# Fitting an antibody to a peptidoglycan binding-like domain

How can a binder grip a surface where glycines and prolines lie among hydrophobic, polar and charged side chains? That is the problem posed by this site on a peptidoglycan binding-like domain-containing protein from Chromatiaceae, and the binder is an antibody Fv. Every structure and binding effect described here is computed, not measured.

Target sequence: MSQLIRTGSNGALVRDLQSVINLVQRPAPTLTVDGIFGPKTYAAVITFQGRSALKADGLVGPLTSRALVGAVLSMALPQLRTQPR

Starting binder: VH: DVQLQESGPSLVKPSQTLSLTCSVTGDSVTSDLWSWIRKFPGNRLEYMGYVLYGVVIYYNPSLKSRISITRDTSKNQYYLDLNSVTTEDTATYYCANDVGSYWGQGTLVTVSA VL: DIVLTQSPATLSVTPGNSVSLSCRASQSVGILVHWYQQKSHESPRLLIKYASRLQSGIPSRFRGRGRGTRFRLSINSVETEDFGMYFCQQEMVESVTFGGGTKLEIK

The two are predicted to dock like this:
């Protein structure tokens, strides 16, 4: 994907990002899902990137997107992460 | 409703530190974006800096060596310290929240000998 | 830092006429532009946030538009209470600046 989501981005993809961040990271306060990538969304992305050992640059590209998907799966299937097979 | 109120000296001598307090009610200083802004004679506004969730994110580069923004969660206040002031720092100082939906009344600080 | 250039510096208008104020950014700021009105001896008043979102309590004669580097604030049928200073502000995380302002005055 050649398009990055970052400060100044707006629209449906930013709303999706905000919803996923609220789910997997539970920032305090919770991000308003308004589709506007401003300072609050930036701070949440930086925090997520840091927790995920990514470059904490506030740019949501393929690496950050894949990490978000992985975090959603960890929320949905916690028994698979904590239980040996 | 959020309310902000600036307090501090109205007169500061050159080379001293200007110290202002913003008292916030109706929201926490650690739960939003809180800023300092000043208006010079001649109607020019300057954004000085902000904290987001209690962490300093931005200082205006022209002030970076002289400005400090801090907070006290227990008093629900945040502070501006501006070091080594000159007469060019004479302005009305405002505290404000995110996007400037709420502003303090402003406090005029005059820097003179 | 991102420079906002407002034009014109002064705009004289007869009440009842419409005006448009310009704000140009030196690089793209998306829709992260806000518009404020400031009258003498008052704190700034937020009119429009995120380029086009009219704030509660602001008359519908105010309208904002733009994205990227070009932004405009329109006032339909200017009323006498509208005279004063108008500022645009951009809010990128590592750069937050105001424009130089446009003074709206009676013709």

Numbering is sequential along each chain, and binder residues are labelled heavy or light. The target presents helical residues P39, K40, Y42, A43, I46 and T47, alongside loops carrying T7, G8, N10, A28, P29, D34 and I36 through G38. At the start, heavy D32 and D98 form salt bridges with target K40, while both chains touch target P39. Each mutant is made from the incumbent, the best design so far, and compared with it.

## The light-chain loops

Were the binder to carry light E91H, how would it fare against the starting design? Likely better, so it becomes the incumbent. In CDR-L3, the glutamate rests against target P39, whereas the histidine only grazes it. Contact alone does not explain the gain, but removing a charge from beside a nonpolar ring may help.

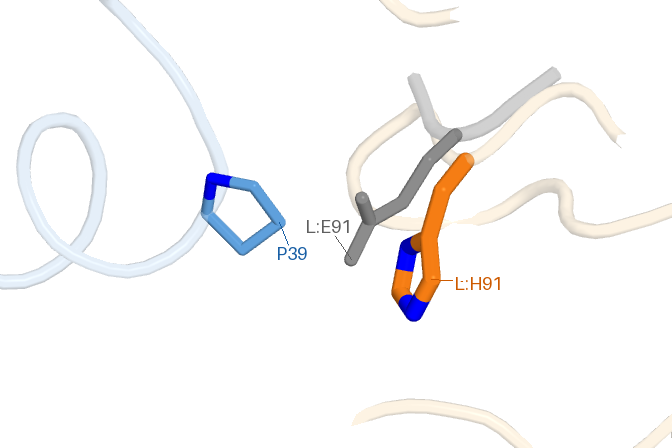
Light E91H near target P39, with the old side chain gray, the new one orange and target residues blue. Throughout, dashed lines are the polar contacts of just the one model drawn; some don't hold up in repeat predictions, and the text doesn't count them.

Is binding worse or better with light G30H/H91W? Worse, by prediction, and the incumbent stays. The histidine in CDR-L1 presses on target G8, which glycine scarcely reaches, and the tryptophan lies against target P39. Heavy L52 also picks up target A43. The added bulk may crowd the interface, though neither mutation can be blamed individually.

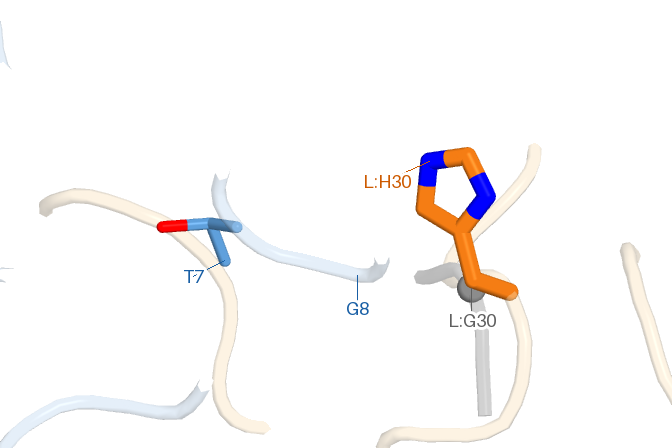
Light G30H near target T7 and G8.

How should light I31K be ranked against the incumbent? Above it in predicted binding, so the lysine is carried forward. Both side chains meet target N10 and I36 from CDR-L1, while light L32 loses contact with target G8. The contacts offer no clear cause; perhaps a flexible chain with a polar tip suits the neighboring asparagine.

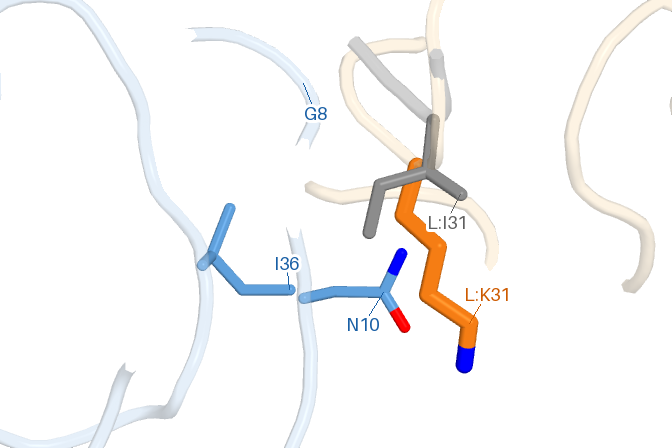
Light I31K near target G8, N10 and I36.

Would you keep light E94D or drop it? Either way, predicted binding hardly shifts, and the incumbent retains glutamate. Neither acid makes lasting contact with the target from this CDR-L3 position, so shortening the side chain probably disturbs little.

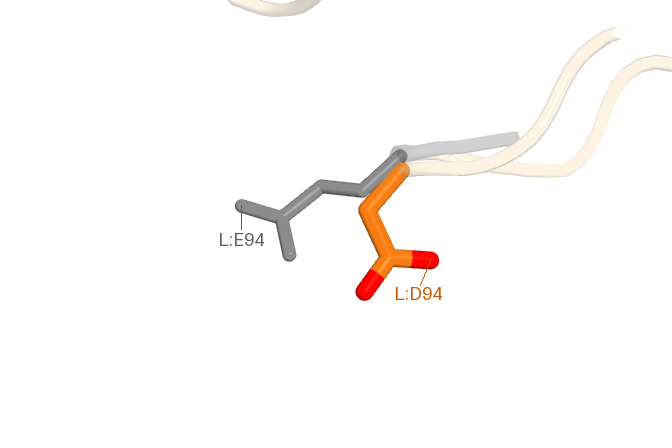
Light E94D, with no target residue near enough to be drawn.

## The heavy-chain loops

Is binding lost with heavy Y53E? Yes, it is predicted to decline, and tyrosine stays. Its ring in CDR-H2 lies against target P29 and A43, while glutamate finds no steady partner. Heavy L33 and light H91 gain contact with target P39, and heavy L52 with target A43, but these apparently cannot replace an aromatic ring on nonpolar residues.

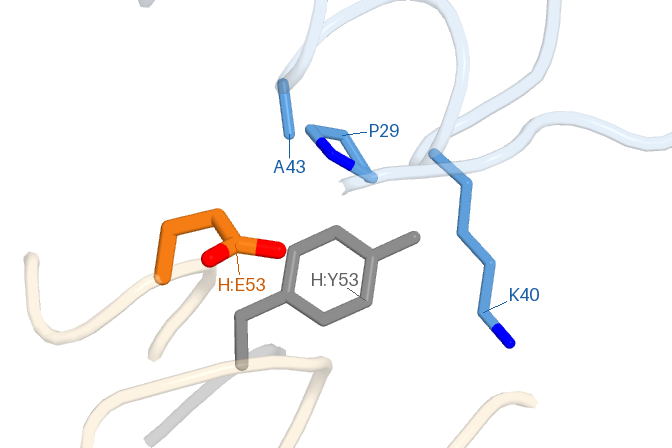
Heavy Y53E near target P29, K40 and A43.

Where does heavy S31R/G54D land relative to the incumbent? Above it in the predictions, and both mutations are carried forward. Neither original residue holds a target contact. The arginine in CDR-H1 just brushes target A28 and P29, and the aspartate in CDR-H2 remains without a partner. Nearby, heavy L52 and V55 gain contact with target A43, and heavy V55 also reaches target I46. CDR-H2 may be seated better on the helix, but neither mutation can be credited alone.

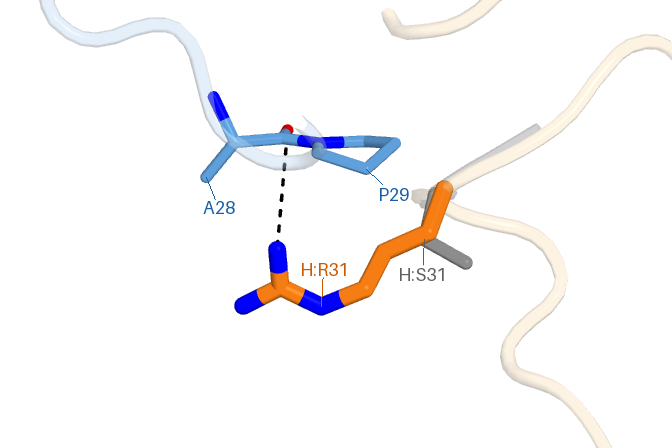
Heavy S31R near target A28 and P29.

## The light chain along the T7–N10 loop

Were the binder to carry light K31E, how would it fare? Likely on par with the incumbent, which keeps lysine. Both residues touch target N10. Light R53 loses its salt bridge to target D34 and light R67 its hydrogen bond to target N10, while light H91 and M92 gain contacts with target P39 and G8, respectively. Since charge reversal is tolerated, the earlier gain from lysine probably does not depend on its positive charge.

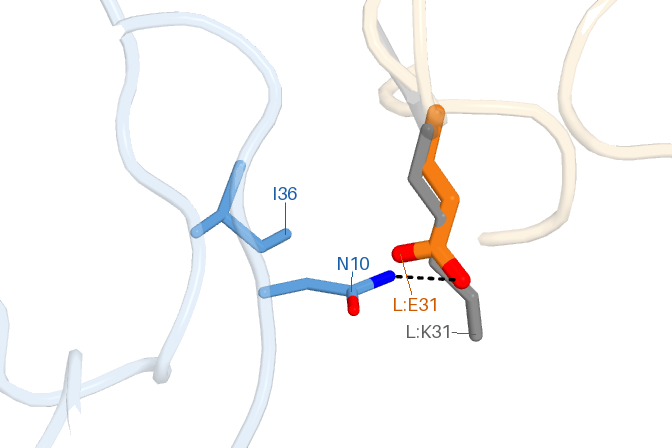
Light K31E near target N10 and I36.

Is binding worse or better with light G30N? Worse, as modelled, so glycine remains. Asparagine presses on target G8 and light H91 gains target P39, but light K31 loses target N10 and light L32 loses target G38. Both mutants with a side chain at light position 30 rank lower, suggesting that CDR-L1 needs glycine's small size or backbone freedom.

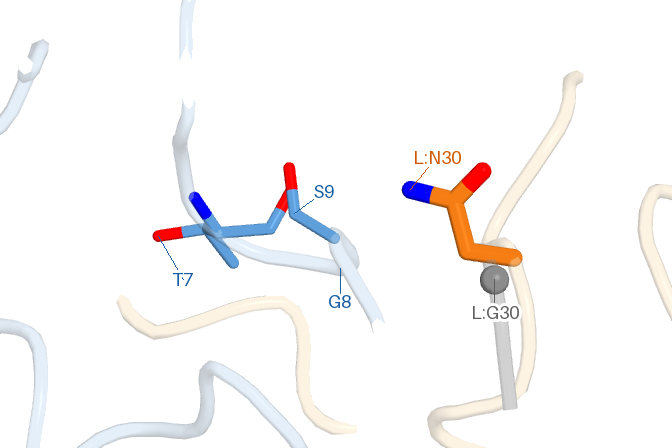
Light G30N near target T7, G8 and S9.

How should light V93L be ranked against the incumbent? Below it in predicted binding, and valine stays. From CDR-L3, valine touches target T7, P39 and Y42; leucine keeps T7 and Y42 but misses the proline. Although light H91 gains target P39 and light M92 gains target G8, the shorter side chain seems to fit this junction better.

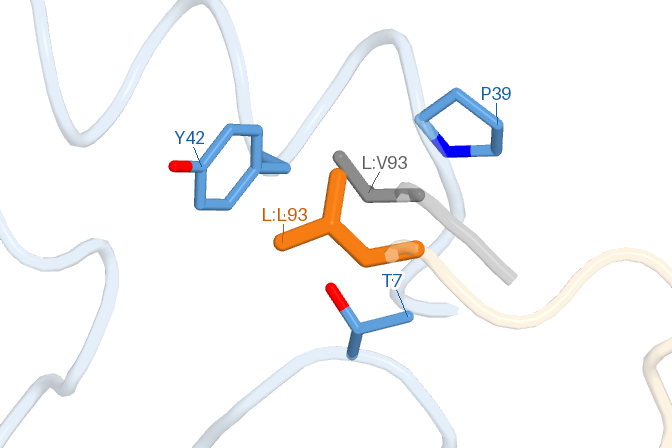
Light V93L near target T7, P39 and Y42.

## The helix and its adjoining loops

Would you keep heavy V55S or drop it? Drop it; predicted binding suffers badly. Valine in CDR-H2 covers target A43 and I46, whereas serine makes no stable contact. Heavy Y53 gains target K40, but a small polar side chain probably leaves the helix's hydrophobic patch uncovered.

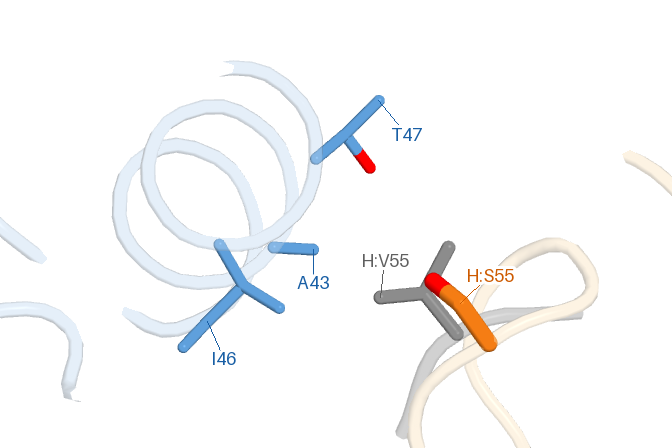
Heavy V55S near target A43, I46 and T47.

Is binding lost with light L32K? Yes, it is predicted to fall steeply, and leucine is retained. In CDR-L1, leucine sits against target G8 and G38, where the lack of side chains allows a close approach to the backbone. The lysine mutant cannot be placed reliably, so its contacts are unknown. Burying a charge in that snug spot is a plausible cost.

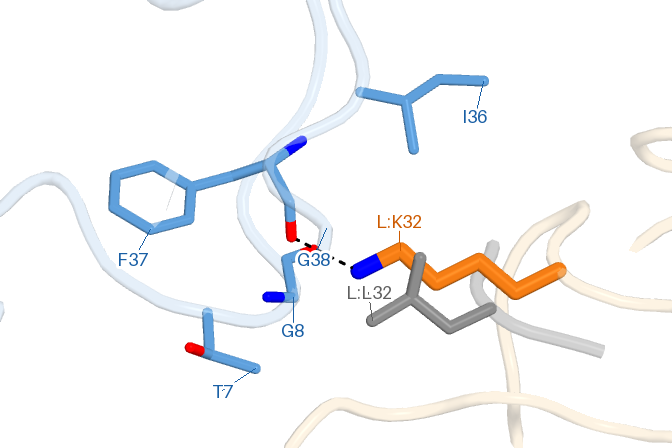
Light L32K near target T7, G8, I36, F37 and G38.

Where does light M92S land relative to the incumbent? Far below it in the predictions, so methionine stays. Its long side chain extends from CDR-L3 onto target T7, which serine hardly reaches. Heavy D98 gains packing against target K40, but this apparently cannot offset the lost nonpolar cover.

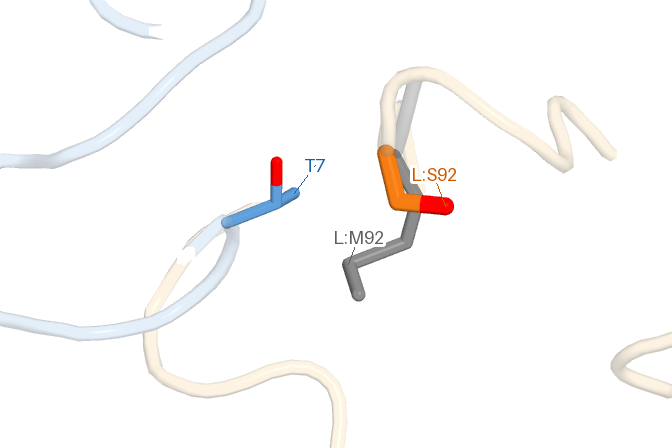
Light M92S near target T7.

Were the binder to carry light R53K, how would it fare? Likely level with the incumbent, which keeps arginine. Either residue forms a salt bridge from CDR-L2 to target D34, suggesting that both cations serve. Added contacts of light H91 with target P39 and light M92 with target G8 bring no evident benefit.

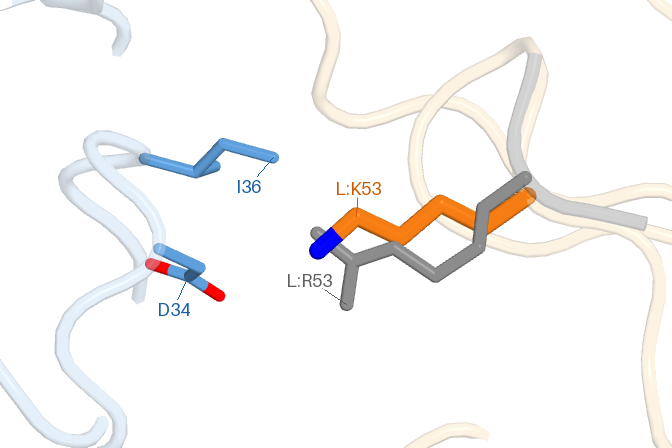
Light R53K near target D34 and I36.

Is binding worse or better with heavy Y50W? It is expected to be worse, and tyrosine remains. Both CDR-H2 rings only skim target P39, while light H91 gains that proline and light M92 gains target G8. These contacts do not explain the decline; the larger ring may disturb its neighbors within the binder.

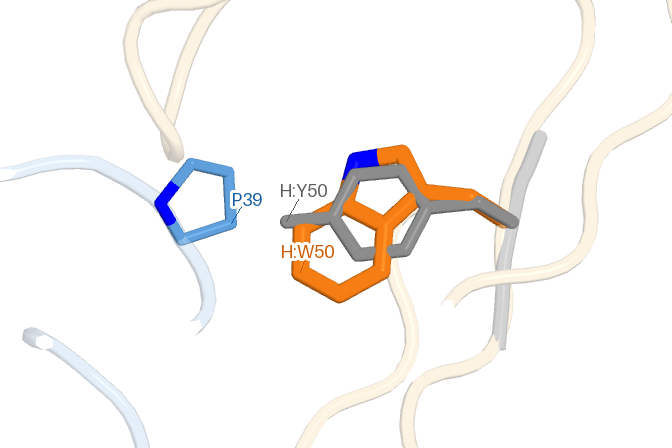
Heavy Y50W near target P39.

How should heavy L33M/V55Y be ranked against the incumbent? Below it in predicted binding, so neither mutation is kept. In CDR-H1, methionine settles on target P39, where leucine only brushes P39 and K40. Tyrosine retains valine's contacts with target A43 and I46 and adds a hydrogen bond to target T47. Light H91 gains target P39, but heavy V56 loses target Y42 and light K31 loses target N10. The larger residues may shift the fit, though their separate effects are unknown.

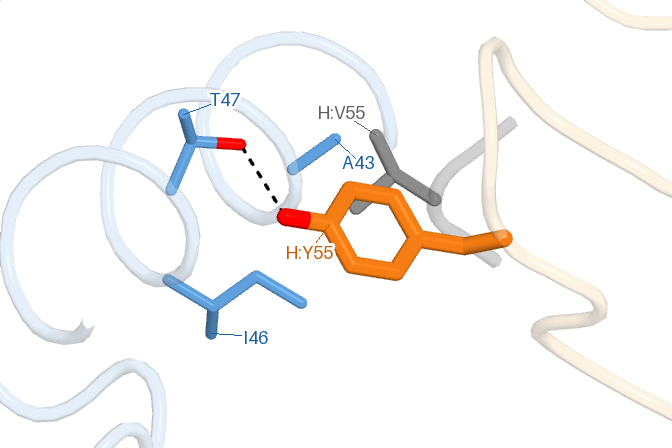
Heavy V55Y near target A43, I46 and T47.

## What the target asks of a binder

The best design combines light E91H/I31K with heavy S31R/G54D. It is predicted to bind far better than the starting design, and its interface is modelled with confidence.

Final binder: VH: DVQLQESGPSLVKPSQTLSLTCSVTGDSVTRDLWSWIRKFPGNRLEYMGYVLYDVVIYYNPSLKSRISITRDTSKNQYYLDLNSVTTEDTATYYCANDVGSYWGQGTLVTVSA VL: DIVLTQSPATLSVTPGNSVSLSCRASQSVGKLVHWYQQKSHESPRLLIKYASRLQSGIPSRFRGRGRGTRFRLSINSVETEDFGMYFCQQHMVESVTFGGGTKLEIK

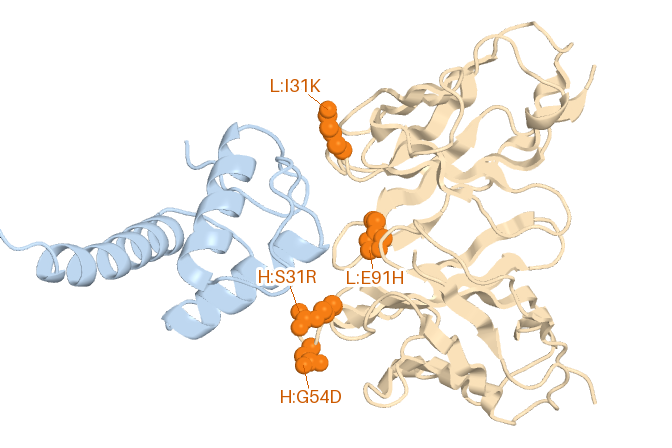
The final complex, with the target pale blue, the binder pale orange and side chains that differ from the start as orange spheres.

The predictions favor well-fitted nonpolar side chains: heavy V55 on target A43 and I46, light L32 against target G8 and G38, and light M92 on target T7. Polar replacements at these positions bring the largest predicted losses. The models also prefer compact valine at light 93, tyrosine at heavy 50 and 53, and histidine over glutamate at light 91.

Charged partners accompany this packing. Heavy D32 and D98 pair with target K40, although neither is tested by mutation, and arginine or lysine at light 53 pairs with target D34. Light 31 accepts a long polar side chain of either charge beside target N10.

The predictions argue against adding a side chain at light G30, putting an acid at heavy 53, or enlarging light V93 or heavy Y50. An extra contact or hydrogen bond does not by itself make a design rank higher.